# A nanobody against an IreB family phosphoprotein

The target is an IreB family regulatory phosphoprotein from Bacillota.

Target sequence: MPSSPNETRRFPLVRDQLRAAAIRRSFQLAYEALREKGYEPIDQLIGYLMSGDPAYVTSHRGARSAMRQFARDELIEELLRYYFEGEA

Starting nanobody, numbered sequentially along the chain: QVQLVETGGGLVQPGGSLRLSCTASGFTFKDYIMTWYRQAPGKQRELVAVIHPGGDGTNYTDSVRGRFTISRDNTKNMVYLQMNSLKPEDTAVYYCNVLNNSSWGQGTQVTVSS

Co-folded model of the target and the binder:
Amino acid sequence: MPSSPNETRRFPLVRDQLRAAAIRRSFQLAYEALREKGYEPIDQLIGYLMSGDPAYVTSHRGARSAMRQFARDELIEELLRYYFEGEA
Amino acid sequence: QVQLVETGGGLVQPGGSLRLSCTASGFTFKDYIMTWYRQAPGKQRELVAVIHPGGDGTNYTDSVRGRFTISRDNTKNMVYLQMNSLKPEDTAVYYCNVLNNSSWGQGTQVTVSS
């Protein structure tokens, strides 16, 4: 099939809204669990996202596992989409 | 070493109900996000329902919201999917999984036909 070489190609991205919601719930769970254990949640989440060390996130309520089930780039992508595009 | 066994599928008429069960082993079940996926013939596998540790973080894809309910029993290492008001478009093989796990069970067939 001939293509139009001067047109911007549309990338057929299928965004999984349920997966995105699960990421947001995992952030909320981690925030709540960290506060309950007496940590400053934003500091700890930054520590995890920047270092990859899951010890920054408490195991309380399964928060550590819930965050680790996603790749860190997925977590960061969802934060950026929330900031620029809002909740879907 | 994650092992997943889905049961409870079957043939049902539109408007009917089924309850799917998933037995999970090989990991610390209570700490992990669990999911149900489905795959209709000729389509890609799609995420249908999610449940966070502790059972309180549930969510669903729009096409099943209000009709399907995911739940878990951490003492039995089981995940369930209660499916009500079933429609022909719900026909698929249903799979449970640990979120982001690449190994799959055999699934359980759900067929909704008039």

Every structure and effect described here comes from computational prediction, and none is measured.

## CDR1 and CDR2 against the target helices

The first variant, V50Y/P53T, edits CDR2 of the starting design, which serves as the parent. Binder V50 rests on target L18 and A22, and binder P53 on target G62. Computed ranking places the variant below the parent. Y50 adds packing and a backbone hydrogen bond at target A21, but T53 only grazes target L29 and R61. Binder H52 also loses target A22, and binder I33 loses target A66. These losses may outweigh the gain, though neither edit can be blamed separately.

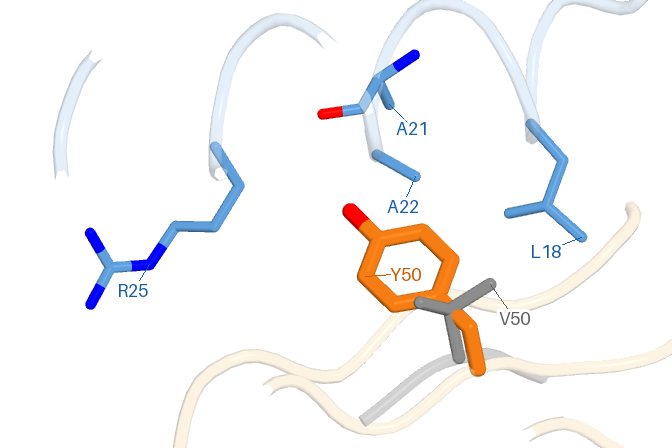
V50Y beside target L18, A21, A22 and R25, with the old side chain gray, the new one orange and target residues blue. Only one of the repeated predictions is pictured each time, with dashes for its possible hydrogen bonds; some don't hold up in repeat predictions, and the text doesn't count them.

I33Q changes a CDR1 isoleucine that lies against target A66, Q69 and F70 and forms a backbone hydrogen bond to Q69. If this edit is made, the binder is predicted to bind far worse. The variant has no reliable bound arrangement. A polar amide is probably a poor substitute for a branched hydrocarbon beside alanine and phenylalanine.

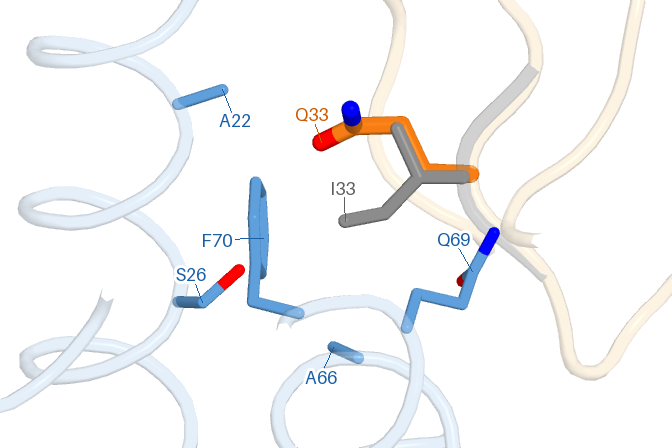
I33Q laid onto the parent's pose, near target A66, Q69 and F70.

H52D replaces a CDR2 histidine that packs against target A22, R25 and S26, hydrogen bonding to the backbone of A22 and to both backbone and side chain of S26. Once it is made, the modelled interaction is undermined. D52 forms a salt bridge with target R25, and binder P53 gains target L29. One charge pair apparently cannot repay the ring's packing and hydrogen bonds.

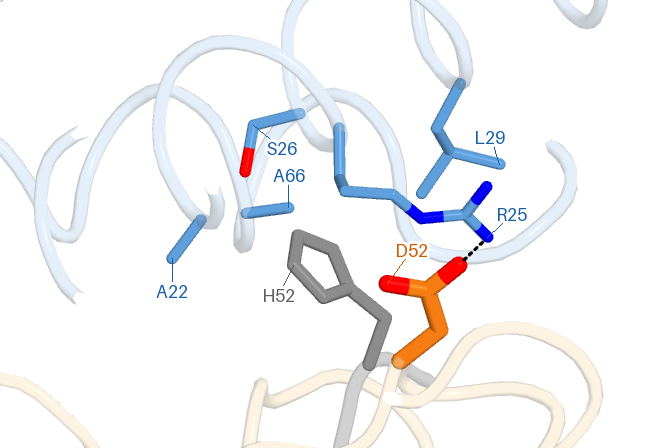
H52D among target A22, R25, S26 and L29.

K30S/H52Q changes the same histidine along with a CDR1 lysine that has no lasting target contact. By the model's reckoning, this variant is a weaker binder than the parent. S30 is likewise out of contact, while Q52 keeps hydrogen bonds to target A22 and S26 and packs on R25. Binder D56 and N59 gain contacts, but binder Y32, I33 and P53 lose target S65, A66 and G62, respectively. Preserving local hydrogen bonds seems insufficient when neighboring packing slips.

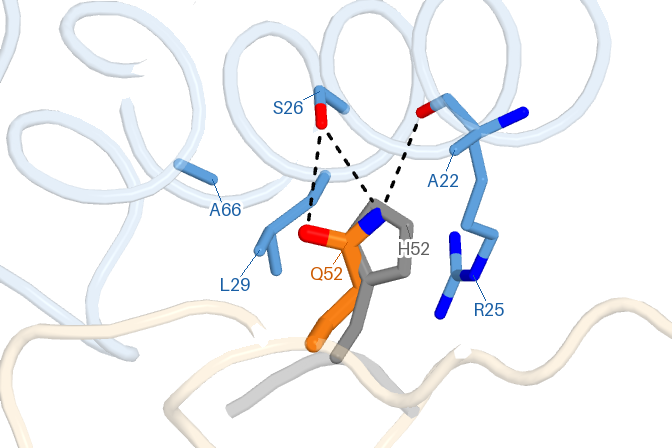
H52Q among target A22, R25, S26 and L29.

## CDR3 and the surroundings of target Q69 and R25

V98N/N100R edits CDR3. Binder V98 only brushes target Q69, whereas binder N100 packs on it and hydrogen bonds to its backbone and to target R19. With these edits, the predicted hold on the target loosens. N98 remains marginal. R100 still touches Q69, but loses the hydrogen bonds and brings a positive charge near target R68. Repulsion is a plausible cause, although binder I33, H52 and P53 also shed contacts. The starting design remains the parent.

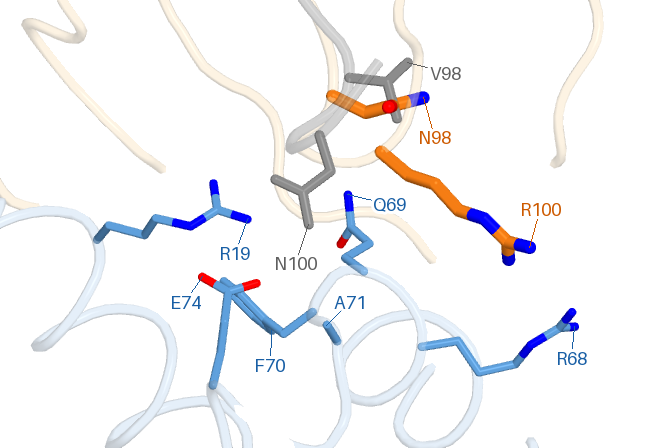
V98N/N100R near target R19, R68, Q69 and E74.

G57S/N59S returns to CDR2, where binder G57 skims target R25 and binder N59 leans on target L18. The prediction places this variant above the parent, and it becomes the new parent. Both serines hydrogen bond to target R25, as does the backbone of binder T58, while binder D56 gives up its salt bridge to that arginine. A guanidinium group can donate several hydrogen bonds, so a cluster of small acceptors probably suits it. The two serines' shares cannot be separated here.

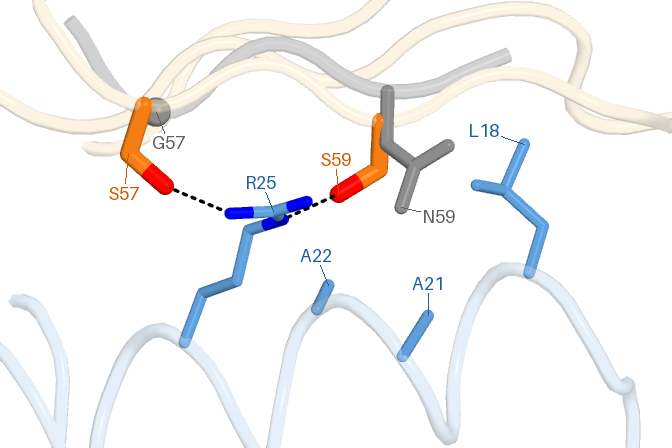
G57S/N59S near target L18, A21, A22 and R25.

L99F enlarges a CDR3 leucine that packs against target Q69 and F70 and makes a backbone hydrogen bond to Q69. If it is made, the binder is expected to bind better, so the edit is carried forward. F99 keeps both packing partners and reaches target R19 and A22, spanning two stretches of the target chain. That broader nonpolar contact seems worth the loss of backbone hydrogen bonds from binder positions 99 and 58, and of some packing by binder V50 and H52.

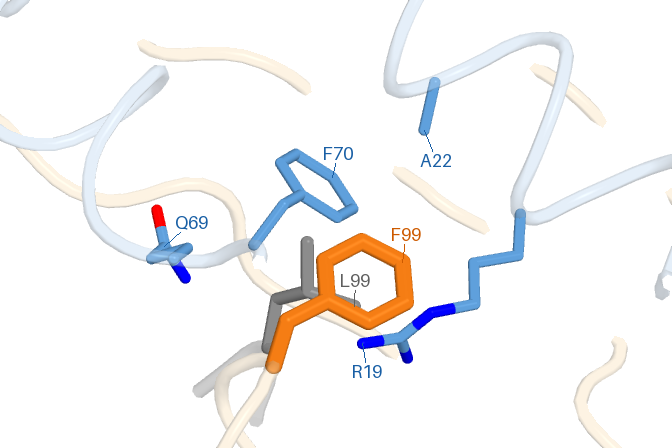
L99F among target R19, A22, Q69 and F70.

## The helix from target L18 to L29, and the CDR1 rim

In V50Y/H52M, the binder's outgoing valine packs only on target L18. The outgoing histidine packs on target A22 and R25 and hydrogen bonds to S26 and the A22 backbone. Once both edits are made, the predicted interaction is strengthened, and this variant becomes the parent, retaining S57, S59 and F99.

Y50 covers target L18, A21 and A22 and hydrogen bonds to the A21 backbone, while M52 lies along target R25 and L29. Small alanines leave room for a ring to settle against the helix, and flexible methionine may accommodate that ring better than histidine does. This could explain the contrast with V50Y/P53T, although the other surrounding residues differ too.

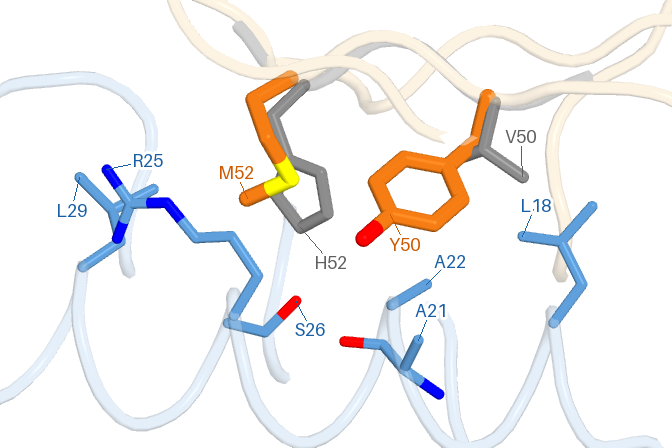
V50Y/H52M along target L18, A21, A22, R25, S26 and L29.

Y32R exchanges a CDR1 tyrosine that rests against target S65 and Q69. The model reckons this variant a much weaker binder than the parent. R32 keeps only Q69, and binder S57 stops packing on target R25. The flat ring probably covers this patch better than a flexible, charged chain, particularly on a target surface already rich in arginine.

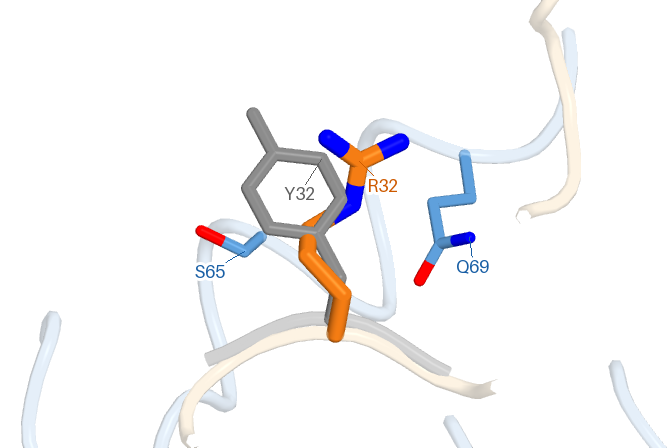
Y32R beside target S65 and Q69.

Y50L removes the binder's ring from target L18, A21 and A22. With this edit, the computed hold loosens sharply. Leucine retains L18 and A22, but neither the packing nor the hydrogen bond at A21. Binder L47, in the framework, also loses target R19, and binder M52 loses target L29. This single edit shows that the tyrosine matters in this parent, probably through its reach and hydroxyl as well as its hydrophobic surface.

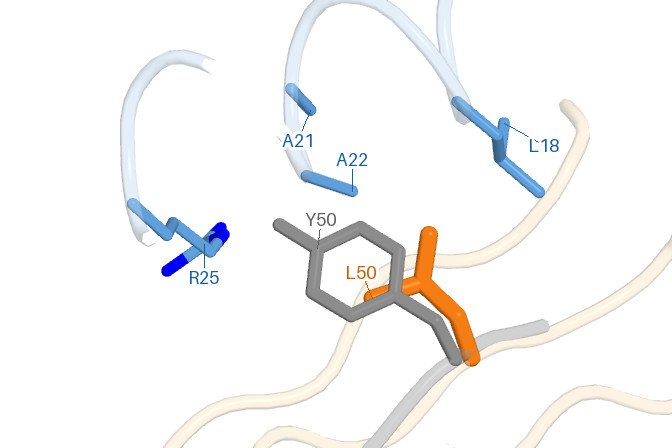
Y50L beside target L18, A21, A22 and R25.

Y50R puts a long, charged side chain in place of the same tyrosine on target L18, A21 and A22. Modelling places it far below the parent. No dependable pose emerges. Arginine has reach and can donate hydrogen bonds, but its charge is likely unwelcome on a nonpolar patch flanked by target R19 and R25.

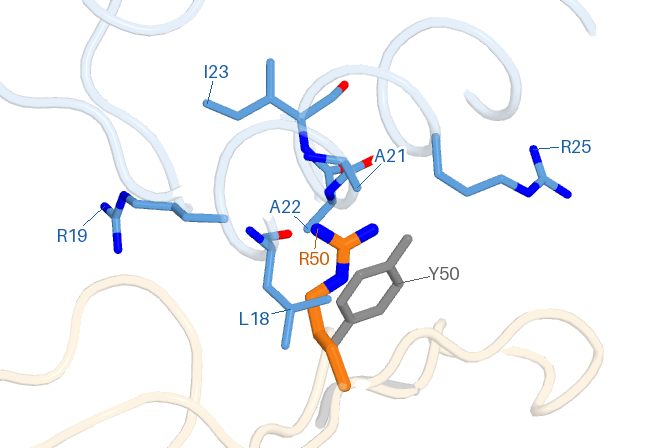
Y50R laid onto the parent's pose, near target L18, R19, A21, A22 and R25.

## CDR2 and CDR3 across the binding surface

V98I adds one carbon to a binder residue that scarcely meets target Q69. If it is made, the binder is predicted to bind about equally well. I98 makes the same glancing contact, so the extra carbon apparently finds nothing to pack against. The parent keeps valine.

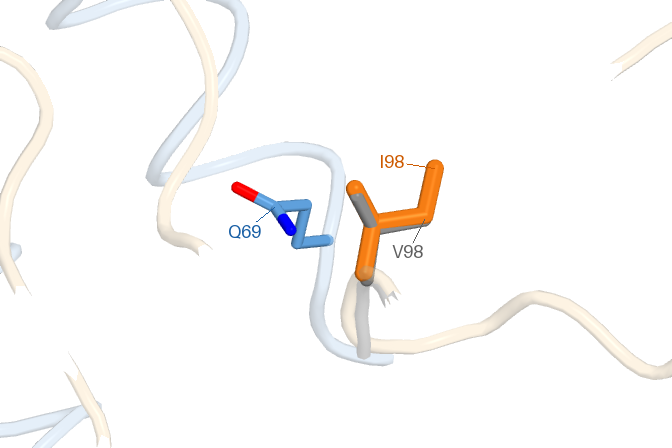
V98I beside target Q69.

M52E replaces the binder methionine lying on target R25 and L29. Once it is made, the modelled interaction is severely undermined. The variant cannot be placed on the target with confidence. Although R25 offers an opposite charge, a carboxylate beside L29 would probably be costly to strip of water. As with H52D, a nearby arginine does not make an acid favorable here.

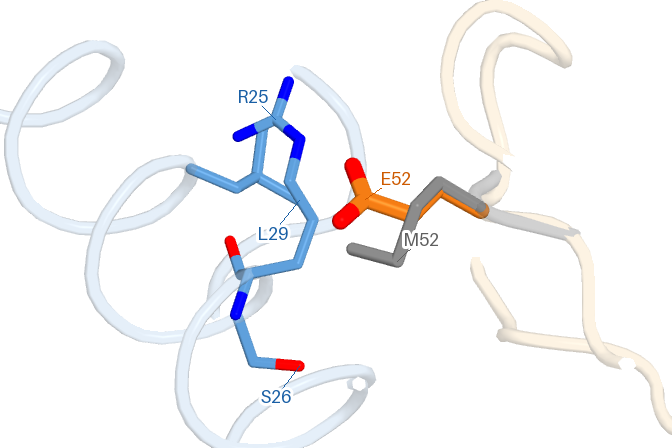
M52E laid onto the parent's pose, near target R25, S26 and L29.

Y50V/N100P changes the binder tyrosine covering target L18, A21 and A22, and the asparagine that now simply packs on target Q69. By the model's estimate, this is a far weaker binder than the parent. V50 reaches only L18, P100 hardly touches Q69, and binder M52 and F99 lose target L29 and A22, respectively. Hydrogen bonds return at binder T58, S59 and F99 without compensating. Losing the ring is a likely cause, given Y50L, but proline may also constrain CDR3.

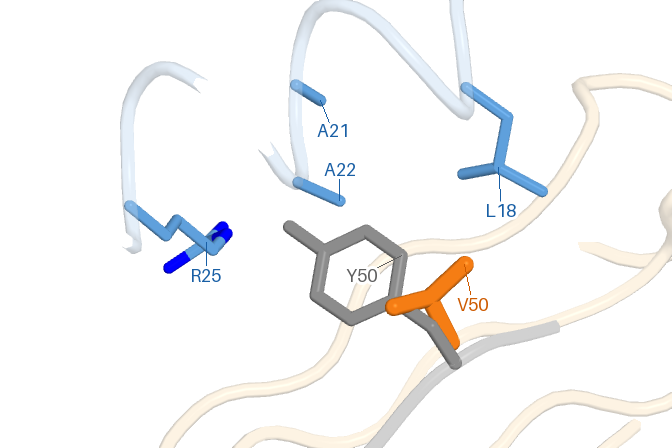
Y50V beside target L18, A21, A22 and R25.

M52L/S59N alters the binder methionine on target R25 and L29, and a serine that in this parent only brushes target L18. With the pair, the predicted hold loosens greatly. Yet L52 touches the same two residues, and N59 packs on L18. The contacts do not explain the drop. Leucine's branching or asparagine's extra bulk could be responsible.

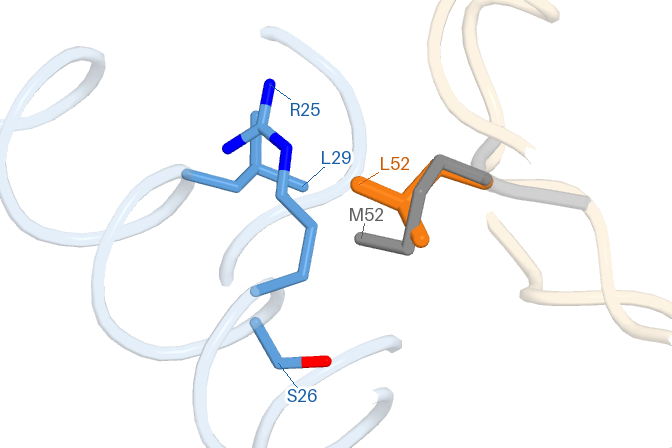
M52L beside target R25, S26 and L29.

Y50V/M52Y moves the binder's tyrosine two places along, replacing both the ring on target L18, A21 and A22 and the methionine on target R25 and L29. The computation places it far below the parent. Y52 packs on A22 and R25 and hydrogen bonds to the A22 backbone, while V50 holds only L18. Binder I33, L47 and P53 each lose a contact. A ring at 52 apparently cannot stand in for the original pair, as it leaves A21 and L29 uncovered.

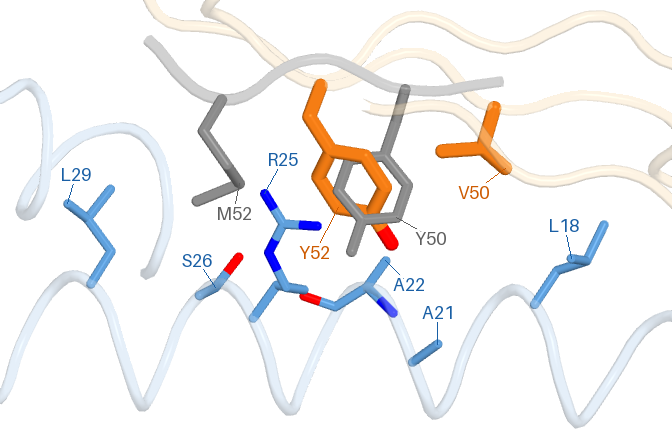
Y50V/M52Y along target L18, A21, A22, R25 and L29.

P53I/D56K edits a binder proline that now rests on target L29 and an aspartate that is again salt-bridged to target R25. If both edits are made, the binder is expected to bind far worse. I53 shifts to target G62, S65 and A66, and K56 finds no stable partner. Binder N100 gains hydrogen bonds, but binder Y32, I33 and M52 lose packing. The charge reversal near R25 and crowding of CDR1 by isoleucine may both contribute.

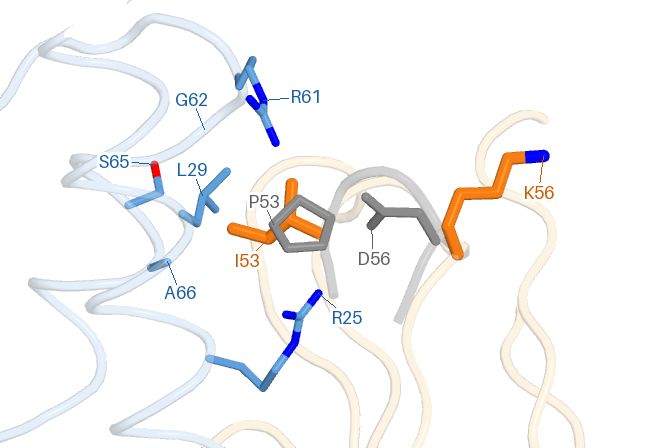
P53I/D56K near target R25, L29, G62, S65 and A66.

F99Y adds a hydroxyl to the binder ring lying among target R19, A22, Q69 and F70. Once it is made, the predicted interaction is badly undermined. No convincing bound structure is found. The site probably lacks either room or a hydrogen-bonding partner for the hydroxyl.

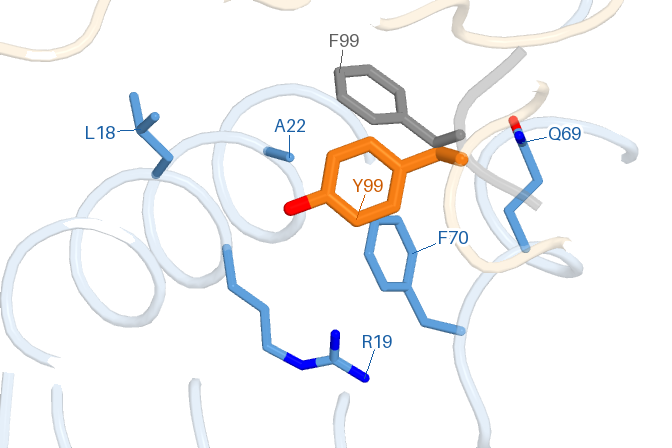
F99Y laid onto the parent's pose, near target R19, A22, Q69 and F70.

## The assembled interface

The best design carries V50Y/H52M/G57S/N59S/L99F. It is predicted to bind far better than the starting nanobody, with a confidently modelled interface.

Final sequence: QVQLVETGGGLVQPGGSLRLSCTASGFTFKDYIMTWYRQAPGKQRELVAYIMPGGDSTSYTDSVRGRFTISRDNTKNMVYLQMNSLKPEDTAVYYCNVFNNSSWGQGTQVTVSS

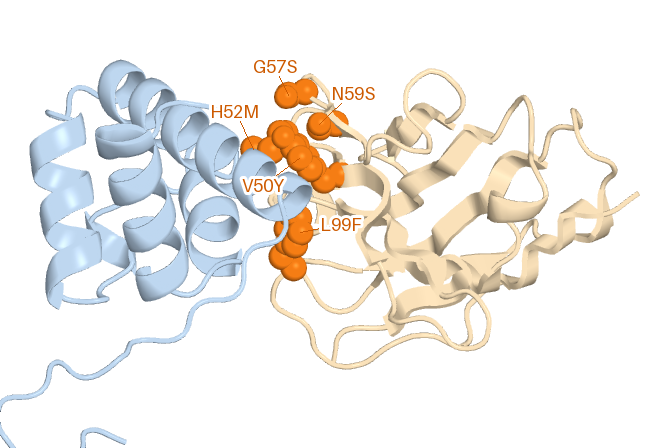
The final complex, with the target pale blue, the binder pale orange and side chains that differ from the start shown as orange spheres.

## What this target wants from a binder

The predictions favor close, largely nonpolar packing across two stretches of the target. Along the helix from target L18 to L29, they favor tyrosine at binder position 50, covering the alanines and bonding to the backbone, paired with methionine at 52 and proline at 53 against target L29. Binder F99 links this helix to target Q69 and F70, while binder I33 and Y32 supply branched and aromatic surfaces around target S65, A66 and Q69.

Polar groups are favored around target R25, where binder D56 offers a negative charge and S57 a small hydrogen-bond acceptor. Serine at binder 59 accompanies the better designs, though its own role is unresolved. Binder position 98 accepts valine or isoleucine alike.

The predictions disfavor acids at binder 52, glutamine at 33, a ring hydroxyl at 99, and smaller side chains in place of Y50. Every variant that adds a positive residue, at binder 32, 50, 56 or 100, also fares worse, though the last two come with other edits. On this surface, an added hydrogen bond or salt bridge seldom appears to repay lost packing.